Student: Here is the target, the SRCR domain of bovine galectin-3-binding protein: MRLADGGSANQGRVEIYYNGQWGTVCENMWDLTDASVVCRALGFQNATEALGGAAFGPGYGPIMLDEVRCTGTEPSLANCSSLGWMRSNCRHDKDASVICT

And the starting design, a 66-residue minibinder: SKFEFYYNIYKKYDSSAKEYKYLYELAIKNGASDDEIKYTERLANFKEGKAEHYYRRALEAYKEEQ

Predicted complex (target, then binder):
Amino acid sequence: MRLADGGSANQGRVEIYYNGQWGTVCENMWDLTDASVVCRALGFQNATEALGGAAFGPGYGPIMLDEVRCTGTEPSLANCSSLGWMRSNCRHDKDASVICT
Amino acid sequence: SKFEFYYNIYKKYDSSAKEYKYLYELAIKNGASDDEIKYTERLANFKEGKAEHYYRRALEAYKEEQ
């Protein structure tokens, strides 16, 4: 899991590695609880923004996760509830991003 | 600019919210399944809330730039 195209290490589009490739996360149900799981997994304290709409630009590859519903204690996004791997009808203009603190 | 950043996000959420509100109304009119009606309503409400949030963030950024 990594942040891309944010201009700083603490922000960017969320990208996740699955089945041999990098992909993105859709904005549907994307909230601060989900963003906090990302930020903490990357070594930050918390999240301040859970952004959609490809706020830092669209990514490429599959939409890996959609309707992510973290409880906040998961070690990574892979452990959160979702529609399942690569099950999304979103496009990359709805890619999810974070700002960490 | 910070204003343009948040305003662009607002516009995308607003457009998506209107799309899902239309799909919700269509699902009711056509007697779609309860699951489809709940899904379209849930997404419409979610995206409307996010649009409102980022509209406010854009206004805050605008005031800061004055």

How does it sit?

Tutor: It presents two helices. On the first, Phe5 and Ile9 lie against the target's Ala55 region, while Lys12 and Tyr13 hydrogen-bond to the backbone of target Gly53 and Gly52. The second runs across the target's Asn28, Met29 and Trp30 loop toward Glu49 and Leu51. All structures and outcomes here are computed, not measured.

Student: Is binding enhanced by F5Y, in the first helix?

Tutor: No, it is predicted to be greatly diminished. Phe5 nestles against the target's Leu51, Ala55 and Phe56, whereas tyrosine yields no reliable bound structure. That greasy patch probably accommodates a hydroxyl poorly. Phe5 stays.

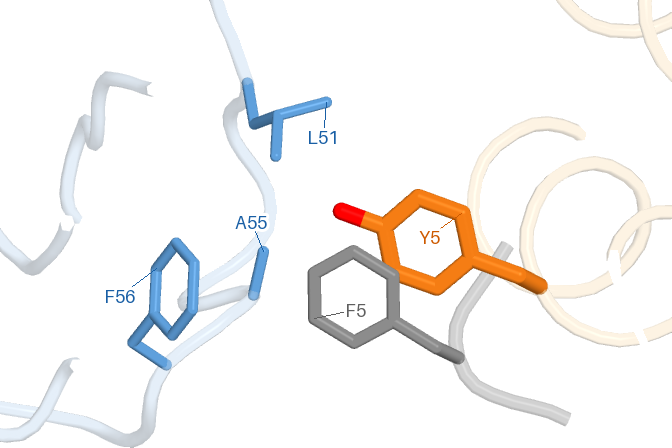
F5Y beside target Leu51, Ala55 and Phe56, with the old side chain gray, the new one orange and the target's residues blue. Only one of the repeated predictions is pictured each time, with dashes for its possible hydrogen bonds; only those that persist from model to model count as bonds in the text.

Student: Briefly: L43M, in the second helix, and binding?

Tutor: It impairs predicted binding severely. Leu43 rests on the target's Asn28, and methionine reaches Met29 as well, so lost contact is not the explanation. Leucine's branched, less flexible shape may fit better, and we keep it.

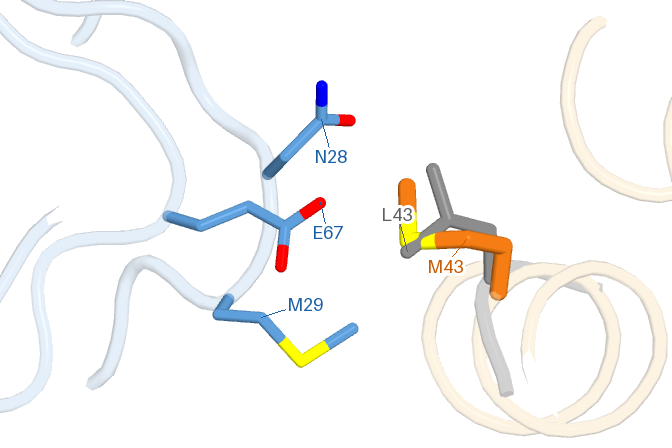
L43M with target Asn28, Met29 and Glu67.

Student: Tell me whether F46I, a turn further along, gains or loses affinity.

Tutor: It loses a great deal of predicted affinity. Phe46 covers the target's Asn28, Met29 and Trp30, but with isoleucine the complex cannot be placed with confidence. A short, branched side chain probably cannot stand in for a flat ring here, so it is dropped.

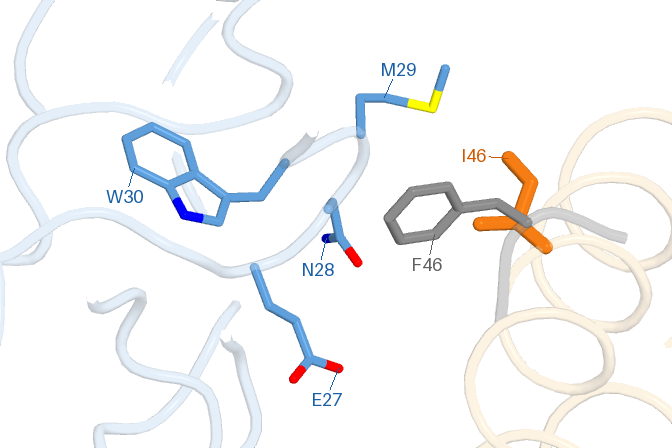
F46I with target Glu27, Asn28, Met29 and Trp30.

Student: Does Y54F, late in the second helix, enhance binding?

Tutor: Yes, predicted binding is enhanced. Tyr54 hydrogen-bonds to the target's Glu49 and Ala50 backbone and leans on Leu51. Phenylalanine keeps only the Leu51 contact. Perhaps those bonds do not repay the cost of stripping water from the hydroxyl. This variant becomes the running best.

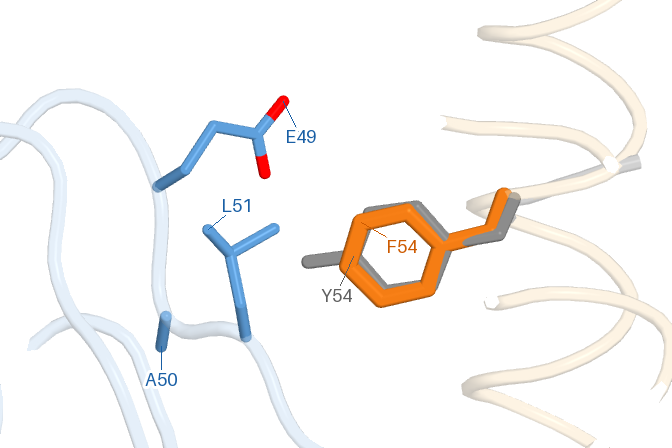
Y54F with target Glu49, Ala50 and Leu51.

Student: What does K47R, midway along that helix, do to binding?

Tutor: It impairs it sharply in the prediction. Lys47 forms a salt bridge with the target's Glu27 and a hydrogen bond to Asn28, close to the like-charged target Lys94. Arginine gives no dependable binding arrangement. The charge is the same, so its bulkier tip may be the trouble. Lysine remains.

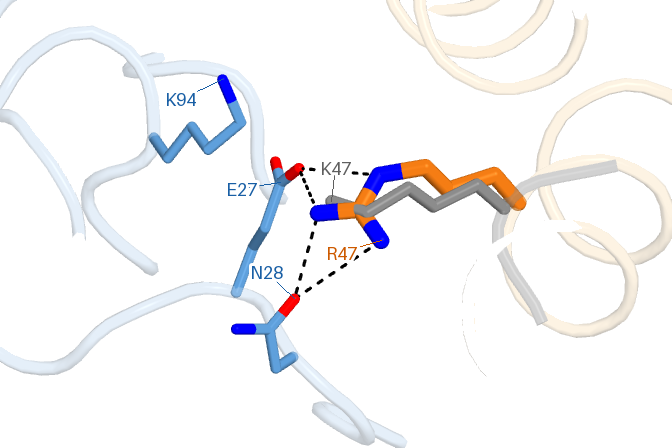
K47R with target Glu27, Asn28 and Lys94.

Student: Does Y39H, early in the second helix, gain or lose affinity?

Tutor: It gains predicted affinity. Tyr39 only grazes the target's Asn28, Glu67 and Asn89, while histidine hydrogen-bonds to Glu67. Meanwhile, binder Leu43 picks up target Met29, and binder Arg42 gives up its salt bridge to Glu67. The smaller ring seems to be a better partner for that acid. Y39H joins Y54F in the running best.

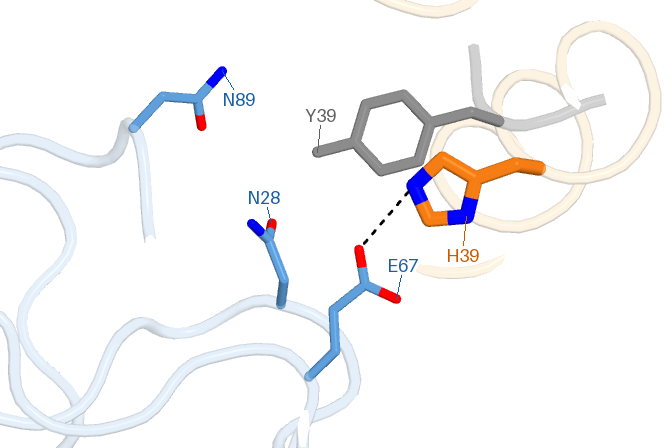
Y39H with target Asn28, Glu67 and Asn89.

Student: Is binding enhanced by L43N?

Tutor: No, the expected binding is much diminished. Leucine now lies against the target's Asn28 and Met29; asparagine merely brushes them and Glu67, and binder Phe46 loses touch with Asn28. Taken with methionine, this suggests that both leucine's shape and its nonpolar surface matter. Leu43 is retained.

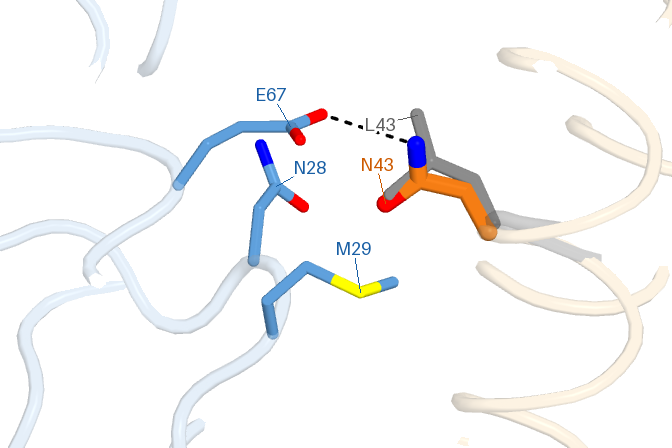
L43N with target Asn28, Met29 and Glu67.

Student: Briefly: F46H and binding?

Tutor: It improves modelled binding. Histidine gives up phenylalanine's contact with the target's Asn28, but still covers Met29 and Trp30 and adds a hydrogen bond to the Trp30 backbone. It plausibly supplies the flat ring that isoleucine lacks, plus a well-placed polar atom. The running best now carries Y39H+F46H+Y54F.

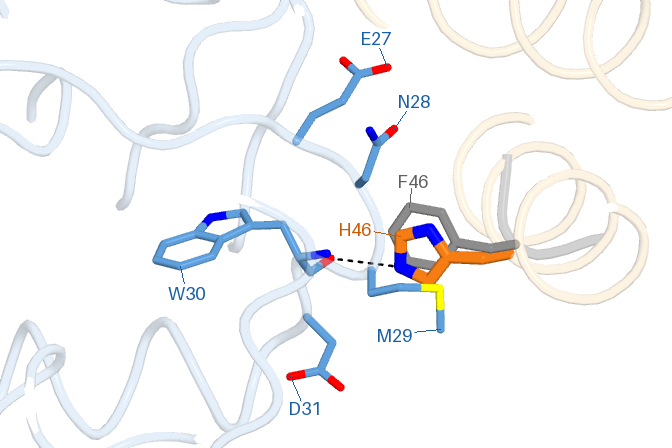
F46H with target Glu27, Asn28, Met29, Trp30 and Asp31.

Student: Tell me whether F5I gains or loses affinity.

Tutor: It loses affinity, by prediction. Phenylalanine reaches the target's Leu51, Ala55 and Phe56, while isoleucine holds no lasting contact. Considering tyrosine too, this patch appears to want the reach of a ring without a polar tip. We keep Phe5.

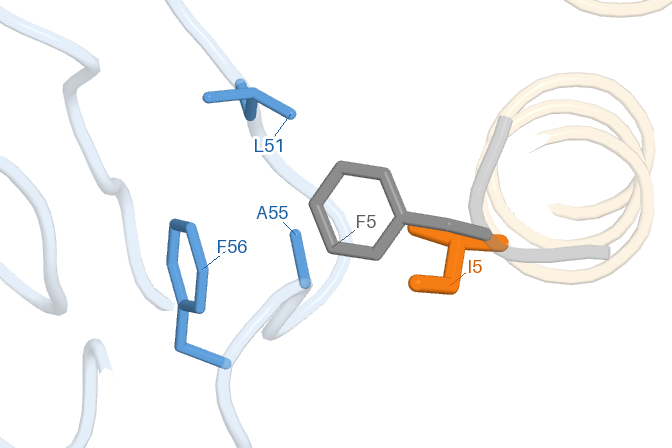
F5I with target Leu51, Ala55 and Phe56.

Student: Does R56N, late in the second helix, enhance binding?

Tutor: No, predicted binding is essentially unaltered. Neither arginine nor asparagine engages the target steadily, which probably explains why removing the charge matters so little. The running best stands.

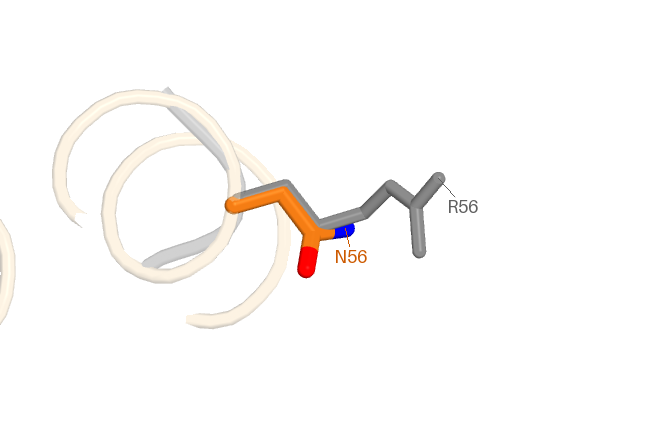
R56N, with no target residue near enough to draw.

Student: What about H46M and binding?

Tutor: It impairs predicted binding. Methionine touches the target's Asn28 and Met29, but loses histidine's packing and backbone hydrogen bond at Trp30. Binder His39 also stops pressing against target Glu67. This again points to a flat ring, ideally one that can hydrogen-bond, so His46 stays.

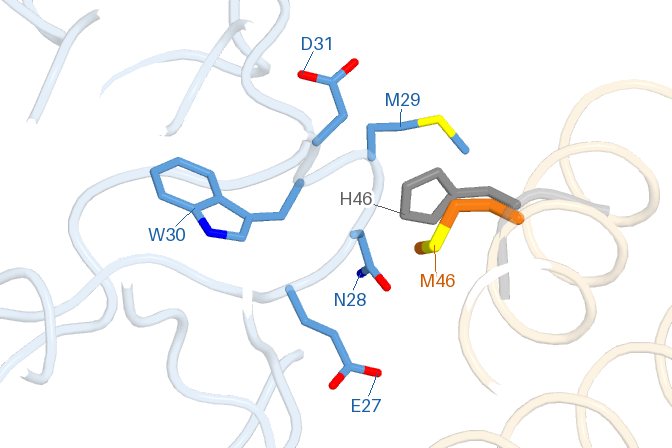
H46M with target Glu27, Asn28, Met29, Trp30 and Asp31.

Student: Does E48Q, in the middle of the second helix, gain or lose affinity?

Tutor: Neither; computed affinity is about the same. Although it follows binder Lys47, this position makes no persistent target contact as an acid or an amide. Adjacent residues in a helix point in different directions. The substitution is not carried forward.

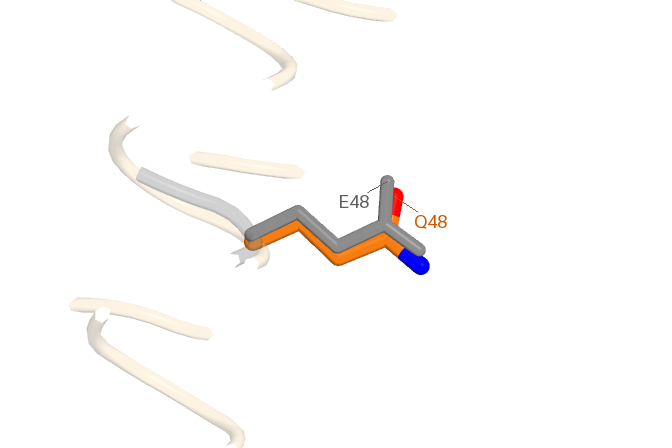
E48Q, with no target residue within drawing range.

Student: Is binding enhanced by S15A, in the first helix?

Tutor: No, it is expected to be essentially unaltered. Alanine generally suits helices better than serine, but neither has a steady hold on the target here, and no benefit shows. Ser15 remains.

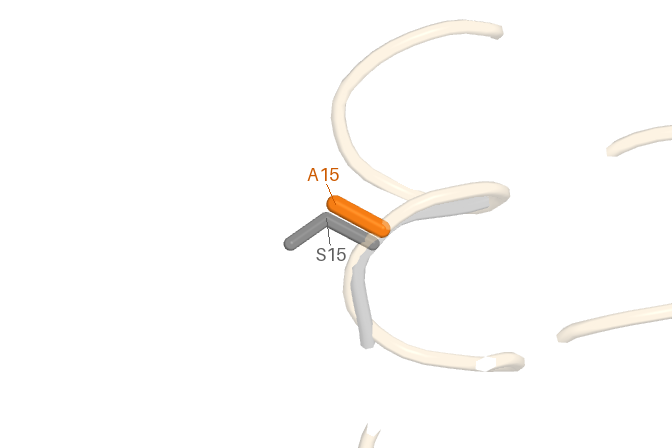
S15A, with no target residue close enough to show.

Student: Briefly: E41L, in the second helix, and binding?

Tutor: No real effect is predicted. Trading a charge for a greasy side chain is a big chemical change, but neither settles against the target, so leucine apparently has nothing there to pack with. We leave Glu41.

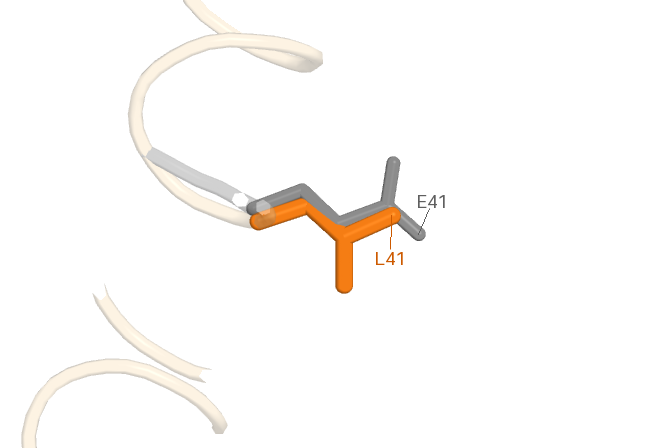
E41L, with no target residue near enough to appear.

Student: Tell me whether G49S, in that same helix, gains or loses affinity.

Tutor: Neither; modelled affinity hardly changes. Binder Gly49 has no stable contact with the target, and serine's small polar side chain finds none either. The running best is unchanged.

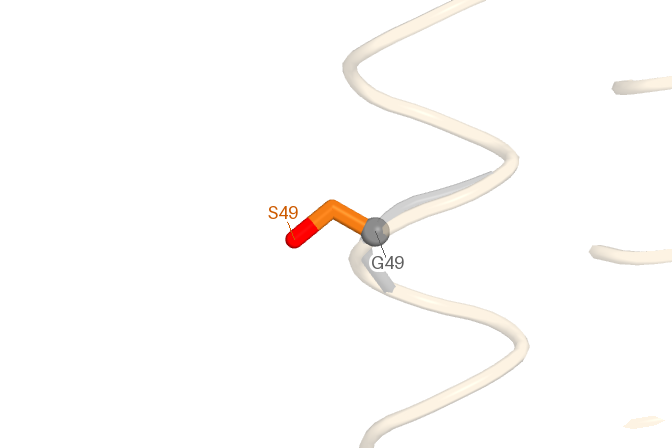
G49S, with no target residue close enough to draw.

Student: Does F54H enhance binding?

Tutor: No, predicted binding is diminished. Both rings sit on the target's Leu51, so the contacts alone do not separate them. Since phenylalanine outperforms both tyrosine and histidine, a wholly nonpolar ring likely suits that leucine best. Phe54 is kept.

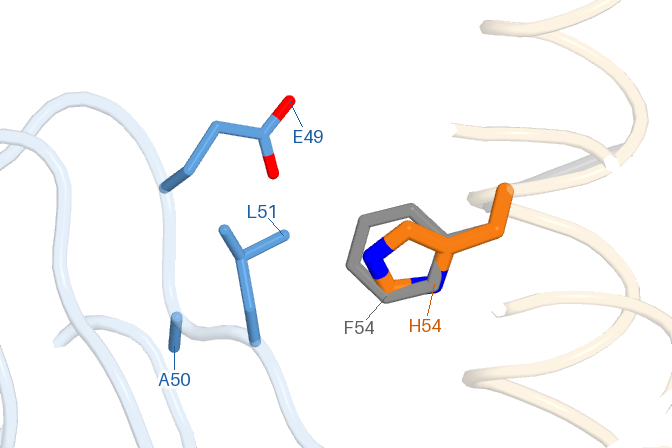
F54H with target Glu49, Ala50 and Leu51.

Student: And K2M, near the start of the first helix?

Tutor: It has no appreciable effect on computed binding. Neither the charged lysine nor the nonpolar methionine stays in touch with the target, so this position seems to lie outside the interface. Lys2 stays.

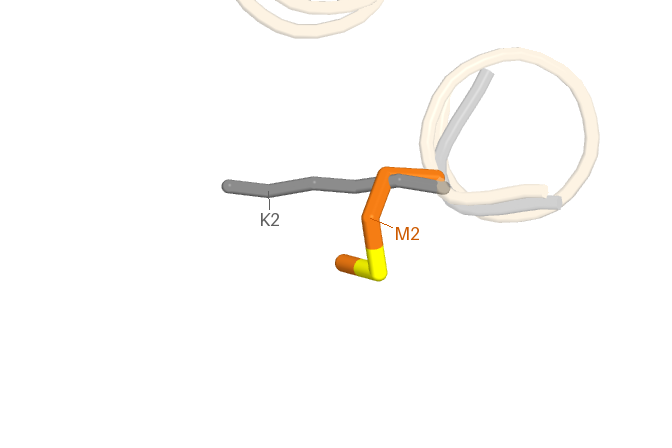
K2M, with no target residue near enough to include.

Student: Which design comes out best overall?

Tutor: The one carrying Y39H+F46H+Y54F. It is predicted to bind far better than the start, with a confidently modelled interface. Its sequence is: SKFEFYYNIYKKYDSSAKEYKYLYELAIKNGASDDEIKHTERLANHKEGKAEHFYRRALEAYKEEQ

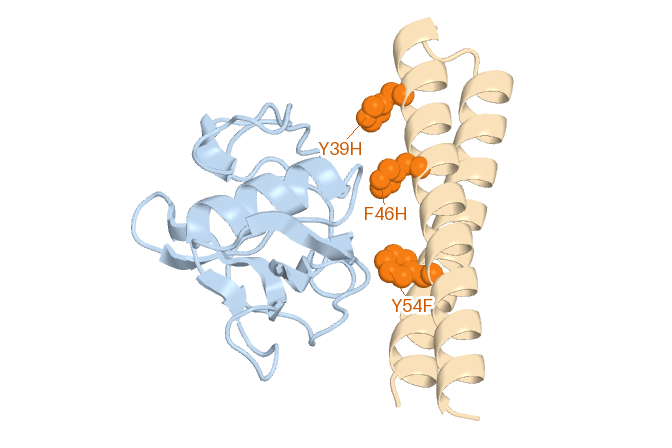
The whole final complex, with the target pale blue, the binder pale orange and the side chains that differ from the start as orange spheres.

Student: So what does this target want from a binder?

Tutor: The predictions favor nonpolar rings around the target's Leu51, namely phenylalanine at binder positions 5 and 54. Along the target's loop from Glu27 to Trp30, they favor leucine at binder position 43, lysine at 47, and histidine at 46, which both packs and bonds to the backbone. Histidine at 39 suits the target's Glu67.

Other binder residues support the modelled interface but go untested. Ile9 meets target Ala55, Lys12, Tyr13 and Lys50 bond to the target's backbone, and His53 and Arg57 engage target Glu49. Binder positions 2, 15, 41, 48, 49 and 56 tolerate the substitutions tried, without gain.

The predictions argue against polar rings beside target Leu51, against giving up the ring at binder position 5 or 46, and against assuming that similar side chains are interchangeable, such as methionine for Leu43 or arginine for Lys47.